Editing a nanobody against a DUF1904 protein

The target was a small DUF1904 domain-containing protein. Its binding site lay mostly in loops, where aromatic side chains sat among charged ones. The binder was a 125-residue nanobody, numbered here sequentially along the chain rather than by an antibody scheme. All structures and binding outcomes were predictions, with no experimental measurements behind them.

Target sequence: MPQIKIRGINENDICKISEKMINDLVEAVKCPRDYFEIECIKSVAIRDGKIADVYPFVEVAWFDRGQEVQDIVARIITDSIRNNLDVESMDLAFTVFEKEKYYENGEHF

Starting nanobody: QVQLVETGGGLVQAGGSLRLSCAASGRTSRILAMAWFRQAPGTEREFVALIKYGGDTEYADSVKGRFVISRDNDKNMAYLQMNSLKSEDTAIYYCGADMTGGDDDLTPEKAYPYWGQGTQVTVSS

Predicted complex (target, then binder):
Amino acid sequence: MPQIKIRGINENDICKISEKMINDLVEAVKCPRDYFEIECIKSVAIRDGKIADVYPFVEVAWFDRGQEVQDIVARIITDSIRNNLDVESMDLAFTVFEKEKYYENGEHF
Amino acid sequence: QVQLVETGGGLVQAGGSLRLSCAASGRTSRILAMAWFRQAPGTEREFVALIKYGGDTEYADSVKGRFVISRDNDKNMAYLQMNSLKSEDTAIYYCGADMTGGDDDLTPEKAYPYWGQGTQVTVSS
């Protein structure tokens, strides 16, 4: 279950682009439409003892699909955000689940 | 949770055909691969065939050219068309489901967290 967690970008802006972004991801990954979950994370950055703006950051947590698919997913998400929203720069990182550490209703895969 | 129910097993003469069905229910939108395994008495479950959501398939060498796996994603069904059946195909056939969709090898039994109760296929000579 891919988890797409987005910091530093307004949730209303993500809503505007999310349908097309998911369509592109589904085509690239060959999965059902509701396989991806998107969350906008409300957070506060602290810099030099003061509250600061949160730098745009996306985490994709999933089971490994190889570097080729990973690069395609990263490009889709990055282009969807930067090309359609006024986001000058952003970072994106993947976190890979291990089956034995992923639990559904108390049992791991 | 996903529940899997196999149907279509039975008694058939060598050279004959059977079609097995696997119906998935529950959180089926998370199923990325479906597979058939089989188990004869006194043996481990062995891989027969798998099919991914996108349609990619893989077969055990012993069934290539005789068995065809397919799926209907809208109905959450997988099918195994078994042709040119042999007595060595006699087994309980189990349907398994994988939720991860990764590039991992999906031929081992341990790749599948969900299983049905199985359906008996008996091939008489």

In the starting model, the binder's CDR1 and CDR2 loops met the target around Cys31, Pro32 and Tyr35. CDR3 hydrogen-bonded through its backbone to target Tyr35 and Arg65 and lay against Phe63, Lys99 and Phe109.

The first candidate, S29V with T100L, was predicted to bind worse than the start, which remained the running best. In CDR1, Ser29 had hydrogen-bonded to target Asp34, while CDR3 Thr100 had nestled among target Phe63, Lys99 and Phe109. Both edits removed a hydroxyl and added bulk, but the candidate could not be placed reliably, so the cause stayed open.

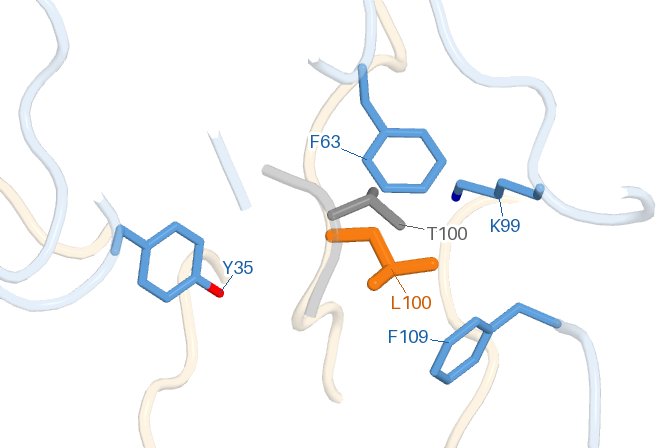
T100L with target Tyr35, Phe63, Lys99 and Phe109, showing the old side chain in gray, the new one in orange and target residues in blue. Each close-up shows one of several predicted models, with close polar atoms joined by dashes; the discussion ignores those that don't recur across predictions.

With S29R and R30L, computed binding went down. These CDR1 edits replaced the serine bonded to target Asp34 and the arginine that touched target Met1 and paired with Glu37. Losing those polar links may have mattered, though no dependable structure emerged to show it.

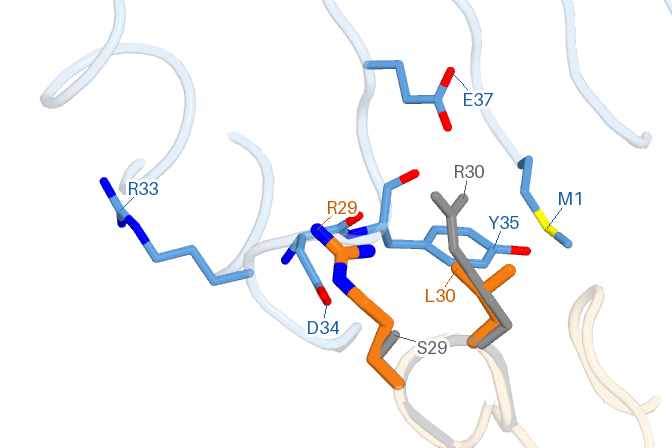
R30L and S29R laid onto the earlier design's pose, near target Met1, Asp34 and Glu37.

S29W with P108T increased predicted affinity and became the running best. Trp29 rested against target Asp34 in place of serine's hydrogen bond, while CDR3 position 108 had no lasting contact before or after. Binder Lys110 gained a backbone hydrogen bond to target Lys99, binder Leu32 left target Pro32, and binder Asp103 came near the similarly charged target Asp64. The broad indole surface may have helped, but the two edits were not separated.

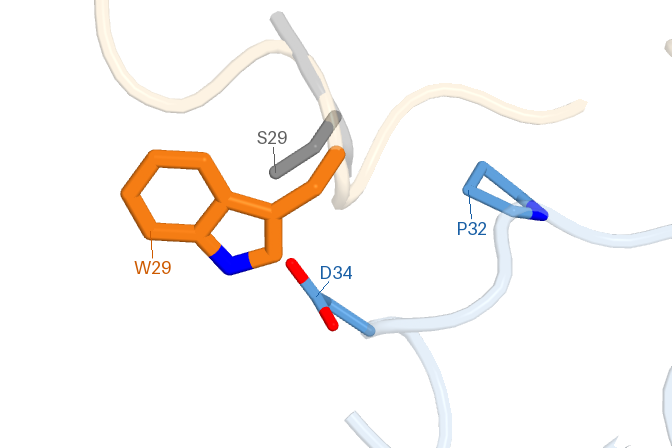
S29W beside target Pro32 and Asp34.

M99P with T100F was expected to reduce affinity sharply. Both original CDR3 residues had made backbone hydrogen bonds to target Tyr35, and Thr100 another to target Arg65. Proline lacks an amide hydrogen and phenylalanine needs more room, so either could have disturbed this arrangement. The complex was too uncertain to tell.

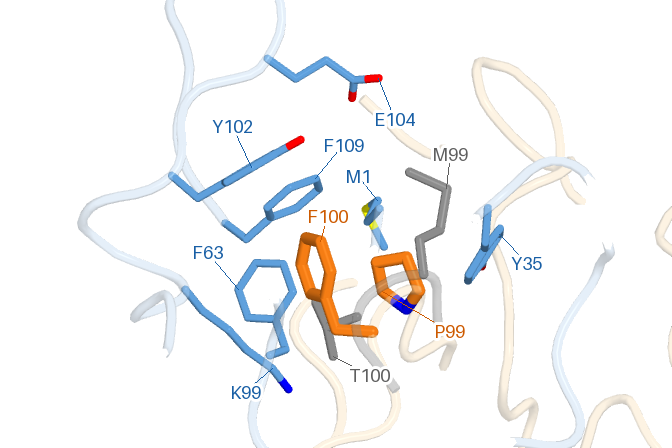
T100F and M99P with target Tyr35, Phe63, Lys99 and Phe109.

G54S and G101S left predicted affinity about unchanged and were not kept. In CDR2, Ser54 made fuller contact with target Lys30. In CDR3, position 101 lost its backbone bond to target Arg65, and binder Thr100 lost both backbone bonds and its contact with target Phe109. The gain may have offset the losses, although the contacts alone would have suggested a decline.

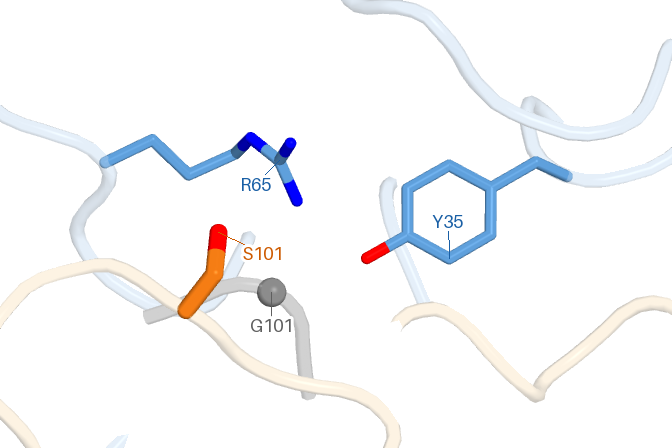
G101S near target Tyr35 and Arg65.

The candidate carrying R27Y and Y53S scored far below the running best. CDR1 Arg27 had held no stable contact, whereas CDR2 Tyr53 had covered target Lys30, Cys31 and Pro32. Serine was probably too small to replace that ring, though there was no trustworthy pose to check.

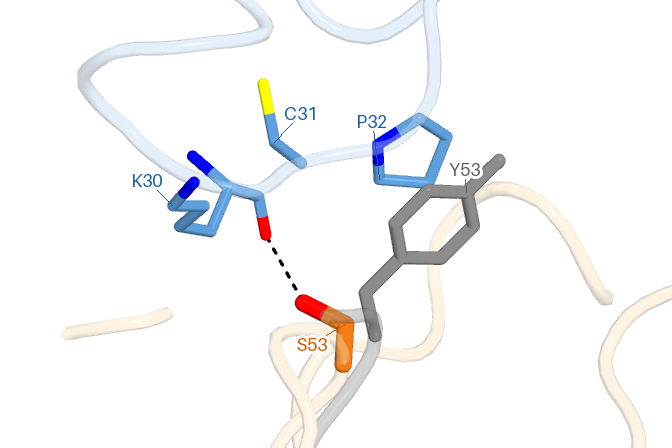
Y53S beside target Lys30, Cys31 and Pro32.

Computed binding hardly moved with G102T and K110R, so the running best stood. Thr102 leaned on target Phe63, which glycine had only grazed. Arg110 kept lysine's bond to target Lys99, as was reasonable for a contact made through the backbone.

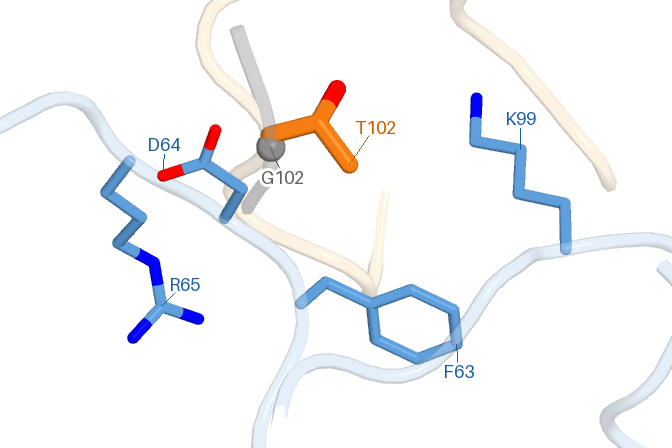
G102T with target Phe63, Asp64, Arg65 and Lys99.

Y53F with G101H was predicted to bind much worse. The first edit took only a hydroxyl from the CDR2 ring, while the second put a large side chain where glycine had bonded to target Arg65. Crowding in CDR3 was plausible, but the modelling settled on no clear arrangement.

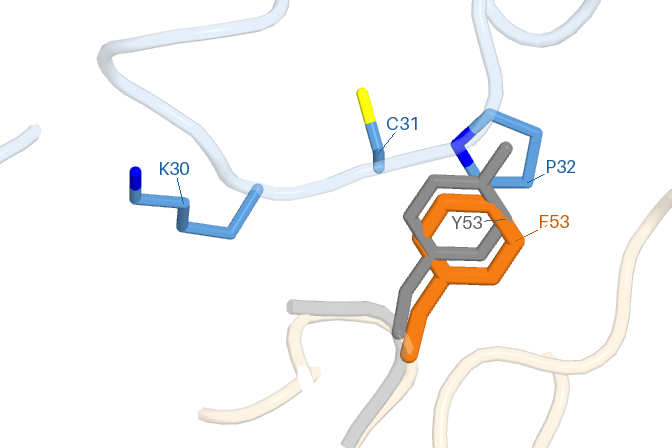
Y53F with target Lys30, Cys31 and Pro32.

After W29S and Y53W, predicted affinity decreased. The pair removed the indole lying against target Asp34 and enlarged the ring over target Lys30 to Pro32. Without a reliable placement, lost packing could not be distinguished from a poor fit.

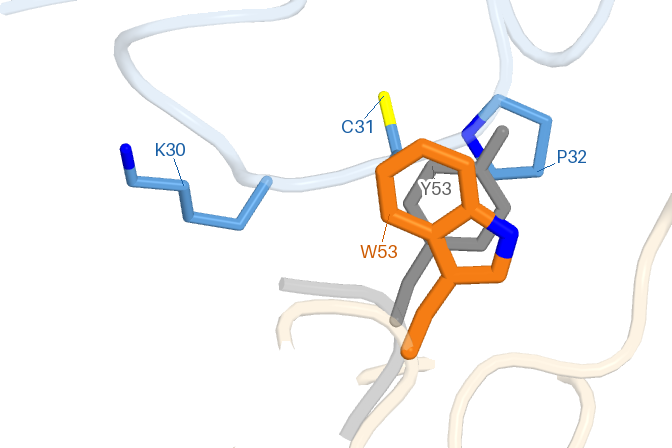
Y53W near target Lys30, Cys31 and Pro32.

R30L with P113I raised computed binding greatly, and both edits were carried forward. Arg30, by then paired with target Glu104, gave way to a leucine that kept contact with target Met1 and added Tyr35. Ile113 lay against target Phe109 as proline had, and binder Asp103 lost a backbone bond to target Asp64. Nonpolar packing may have suited this spot better than a salt bridge. R30L had fared poorly alongside S29R, however, so any benefit depended on context or came from P113I.

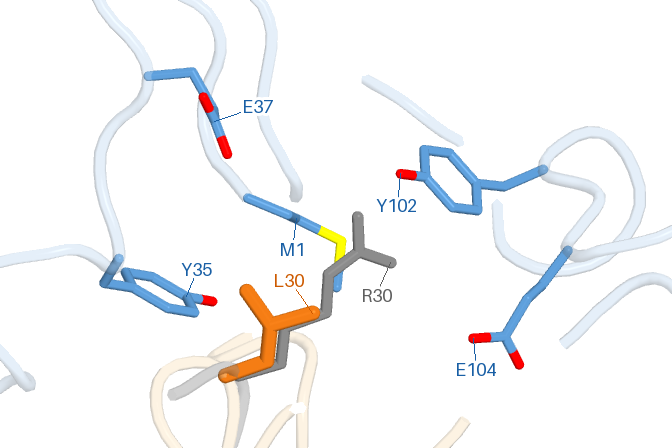
R30L among target Met1, Tyr35, Glu37 and Glu104.

T100F with D103G scored below the new running best. Phe100 reached target Met1 and kept the backbone bond to Arg65, but lost the one to Tyr35, and binder Leu30 also left that tyrosine. Gly103 removed a negative charge near target Asp64. Extra packing and less repulsion apparently did not make up for the disruption at Tyr35.

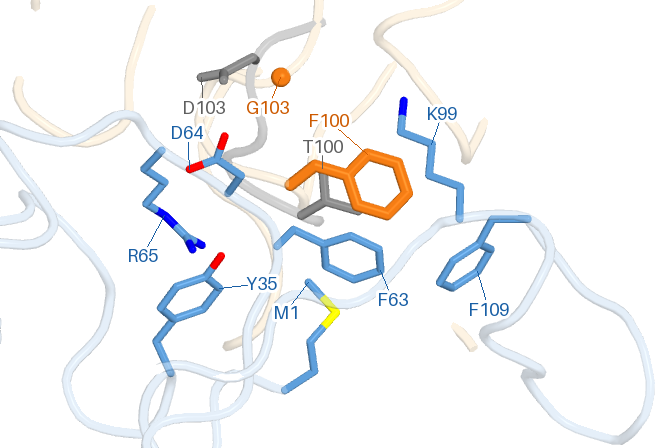
T100F and D103G with target Met1, Tyr35, Phe63, Asp64 and Arg65.

G102R and D103Y brought a large decrease in predicted affinity. Removing the aspartate and adding a positive charge near target Asp64 might have eased repulsion, but both replacements were bulky. They may have crowded the loop beside target Phe63, although no credible pose was obtained.

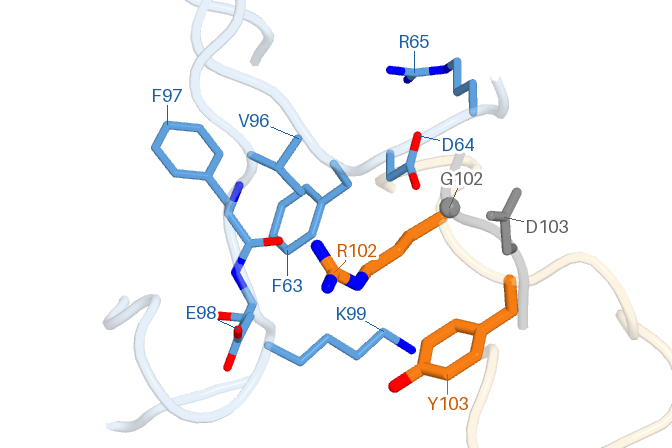
G102R and D103Y laid onto the earlier design's pose, near target Phe63, Asp64 and Arg65.

For T100S with A111I, computed binding dropped steeply. Serine lacked the methyl group of Thr100, which had sat among target Phe63, Lys99 and Phe109, and isoleucine enlarged a residue that had just brushed Lys99. A cavity or a clash was possible, but the new contacts could not be determined.

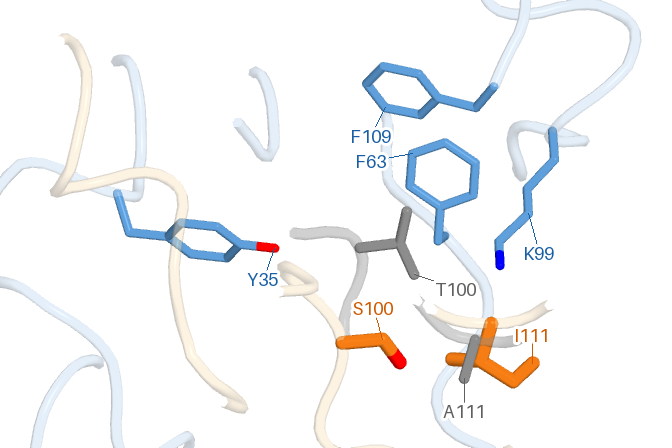
T100S and A111I laid onto the earlier design's pose, with target Phe63, Lys99 and Phe109.

L32E with Y53W was expected to reduce affinity. Glu32 stayed against target Tyr35 and formed a salt bridge with Arg65, but gave up leucine's contact with Cys31. Trp53 retained tyrosine's packing and added a hydrogen bond to the backbone of target Cys31. The cost of stripping water from glutamate may have outweighed these new polar bonds.

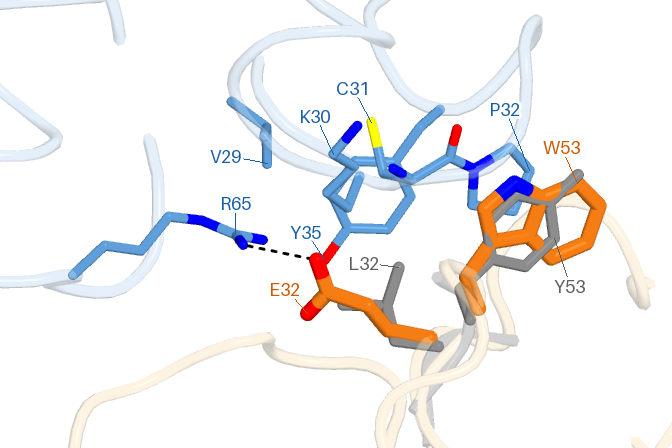
L32E and Y53W with target Lys30, Cys31, Pro32, Tyr35 and Arg65.

The I31Y and L32W candidate was predicted to bind worse. Tyr31 only skimmed target Tyr35, while Trp32 traded packing on that residue for a backbone bond. Other contacts formed nearby, but binder Trp29 left target Asp34, and binder Leu30 stopped packing against target Met1 and Tyr35. The two large rings seemed to have displaced CDR1.

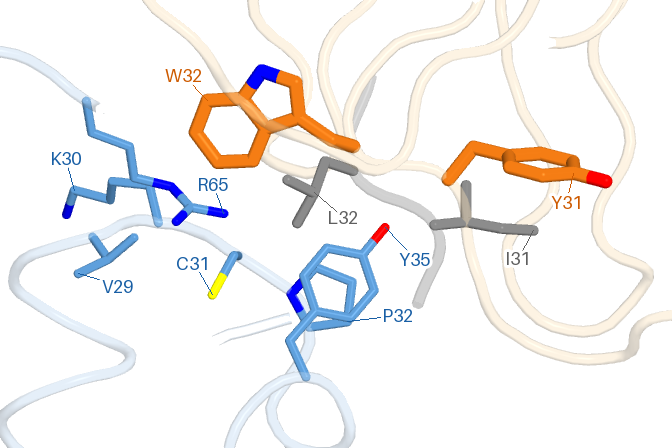
L32W and I31Y beside target Cys31, Pro32 and Tyr35.

With L30I and D103G, predicted affinity decreased substantially. Ile30 packed against target Pro32 instead of Met1 and Tyr35, holding the latter only through its backbone. Gly103 gained a backbone bond to target Asp64. Despite added contacts at target Lys99, binder Trp29, Tyr53 and Thr100 lost their links to target Asp34, Lys30 and Tyr35, respectively. Isoleucine's branching near the backbone or glycine's flexibility could have caused the shift.

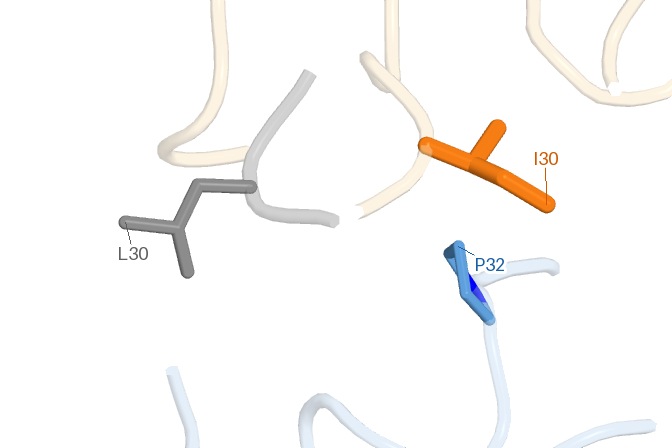
L30I near target Pro32, with the old binder laid onto the new pose.

M99A with D103E was expected to enhance affinity, and this candidate became the running best. Ala99 preserved the backbone bond to target Tyr35, suggesting that methionine's long side chain was dispensable. Glu103 remained near the negative charge of target Asp64, but now lay along Arg65 and hydrogen-bonded to the backbone of Gly66. Its extra methylene probably supplied the reach, though neither edit was tested alone.

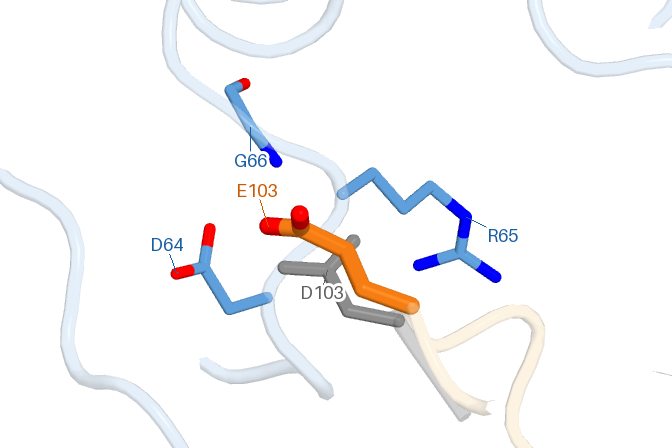
D103E with target Asp64, Arg65 and Gly66.

E103S with A111P scored far below that design. Serine was probably too short to keep glutamate's contacts with target Arg65 and Gly66, and proline may have strained the backbone beside binder Lys110. The predicted complex was too doubtful to confirm either idea.

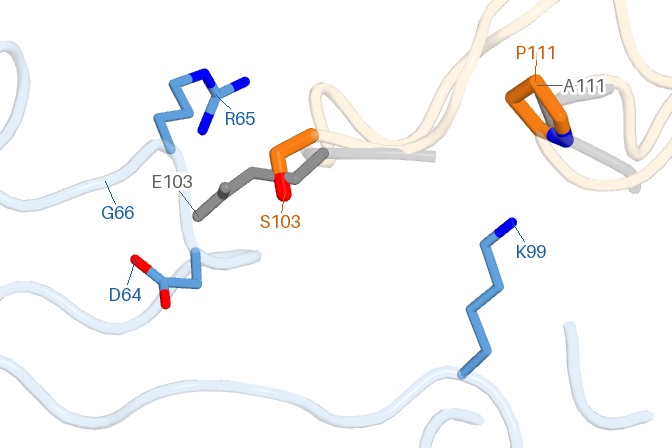
E103S and A111P laid onto the earlier design's pose, near target Asp64, Arg65, Gly66 and Lys99.

Computed binding went down with A99I and T100N. Ile99 added packing against target Phe63 and Phe109, but Asn100 lost threonine's contact with Phe109 and its backbone bond to Tyr35. Binder Lys110 also lost its bond to target Lys99. More nonpolar contact appeared not to compensate for the missing hydrogen bonds.

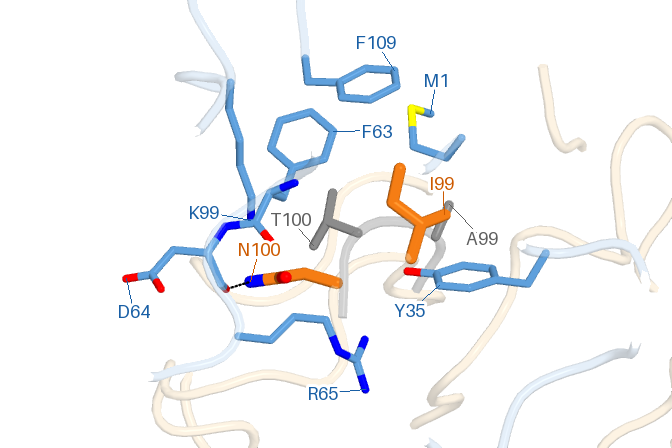
T100N and A99I with target Tyr35, Phe63, Lys99 and Phe109.

The best design overall carried S29W, R30L, M99A, D103E, P108T and P113I. It was predicted to bind far better than the start, with moderate confidence in the modelled interface.

Final nanobody: QVQLVETGGGLVQAGGSLRLSCAASGRTWLILAMAWFRQAPGTEREFVALIKYGGDTEYADSVKGRFVISRDNDKNMAYLQMNSLKSEDTAIYYCGADATGGEDDLTTEKAYIYWGQGTQVTVSS

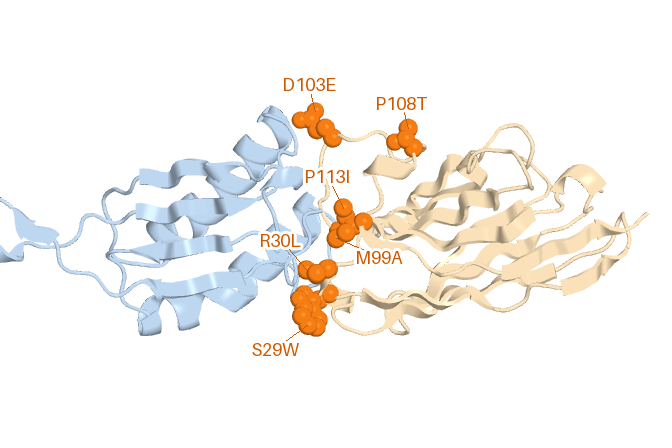
The whole final complex, with the target in pale blue, the binder in pale orange and side chains that differ from the start as orange spheres.

Because edits always came in pairs, preferences at single positions remained inferences. In CDR1 and CDR2, the predictions favored a largely nonpolar face: Trp29 against target Asp34, Leu30 against Met1 and Tyr35, Leu32 against Cys31 and Tyr35, and Tyr53 over Lys30 to Pro32. In CDR3, they favored a small residue at 99 and threonine at 100, preserving backbone bonds to target Tyr35 and Arg65. They also favored glutamate at 103, reaching target Gly66, and isoleucine at 113, against target Lys99 and Phe109. Polar contacts completed the interface, with binder Gln1, Arg27 and Tyr114 engaging target Glu104, and binder Asp104 and Lys110 engaging target Lys99.

The predictions argued against replacing binder Leu32, Tyr53 or Thr100, since every candidate that did so scored lower. They also disfavored bulky additions in CDR3 positions 99 to 103, and generally rewarded keeping the packing and backbone bonds around target Tyr35 over adding contacts elsewhere.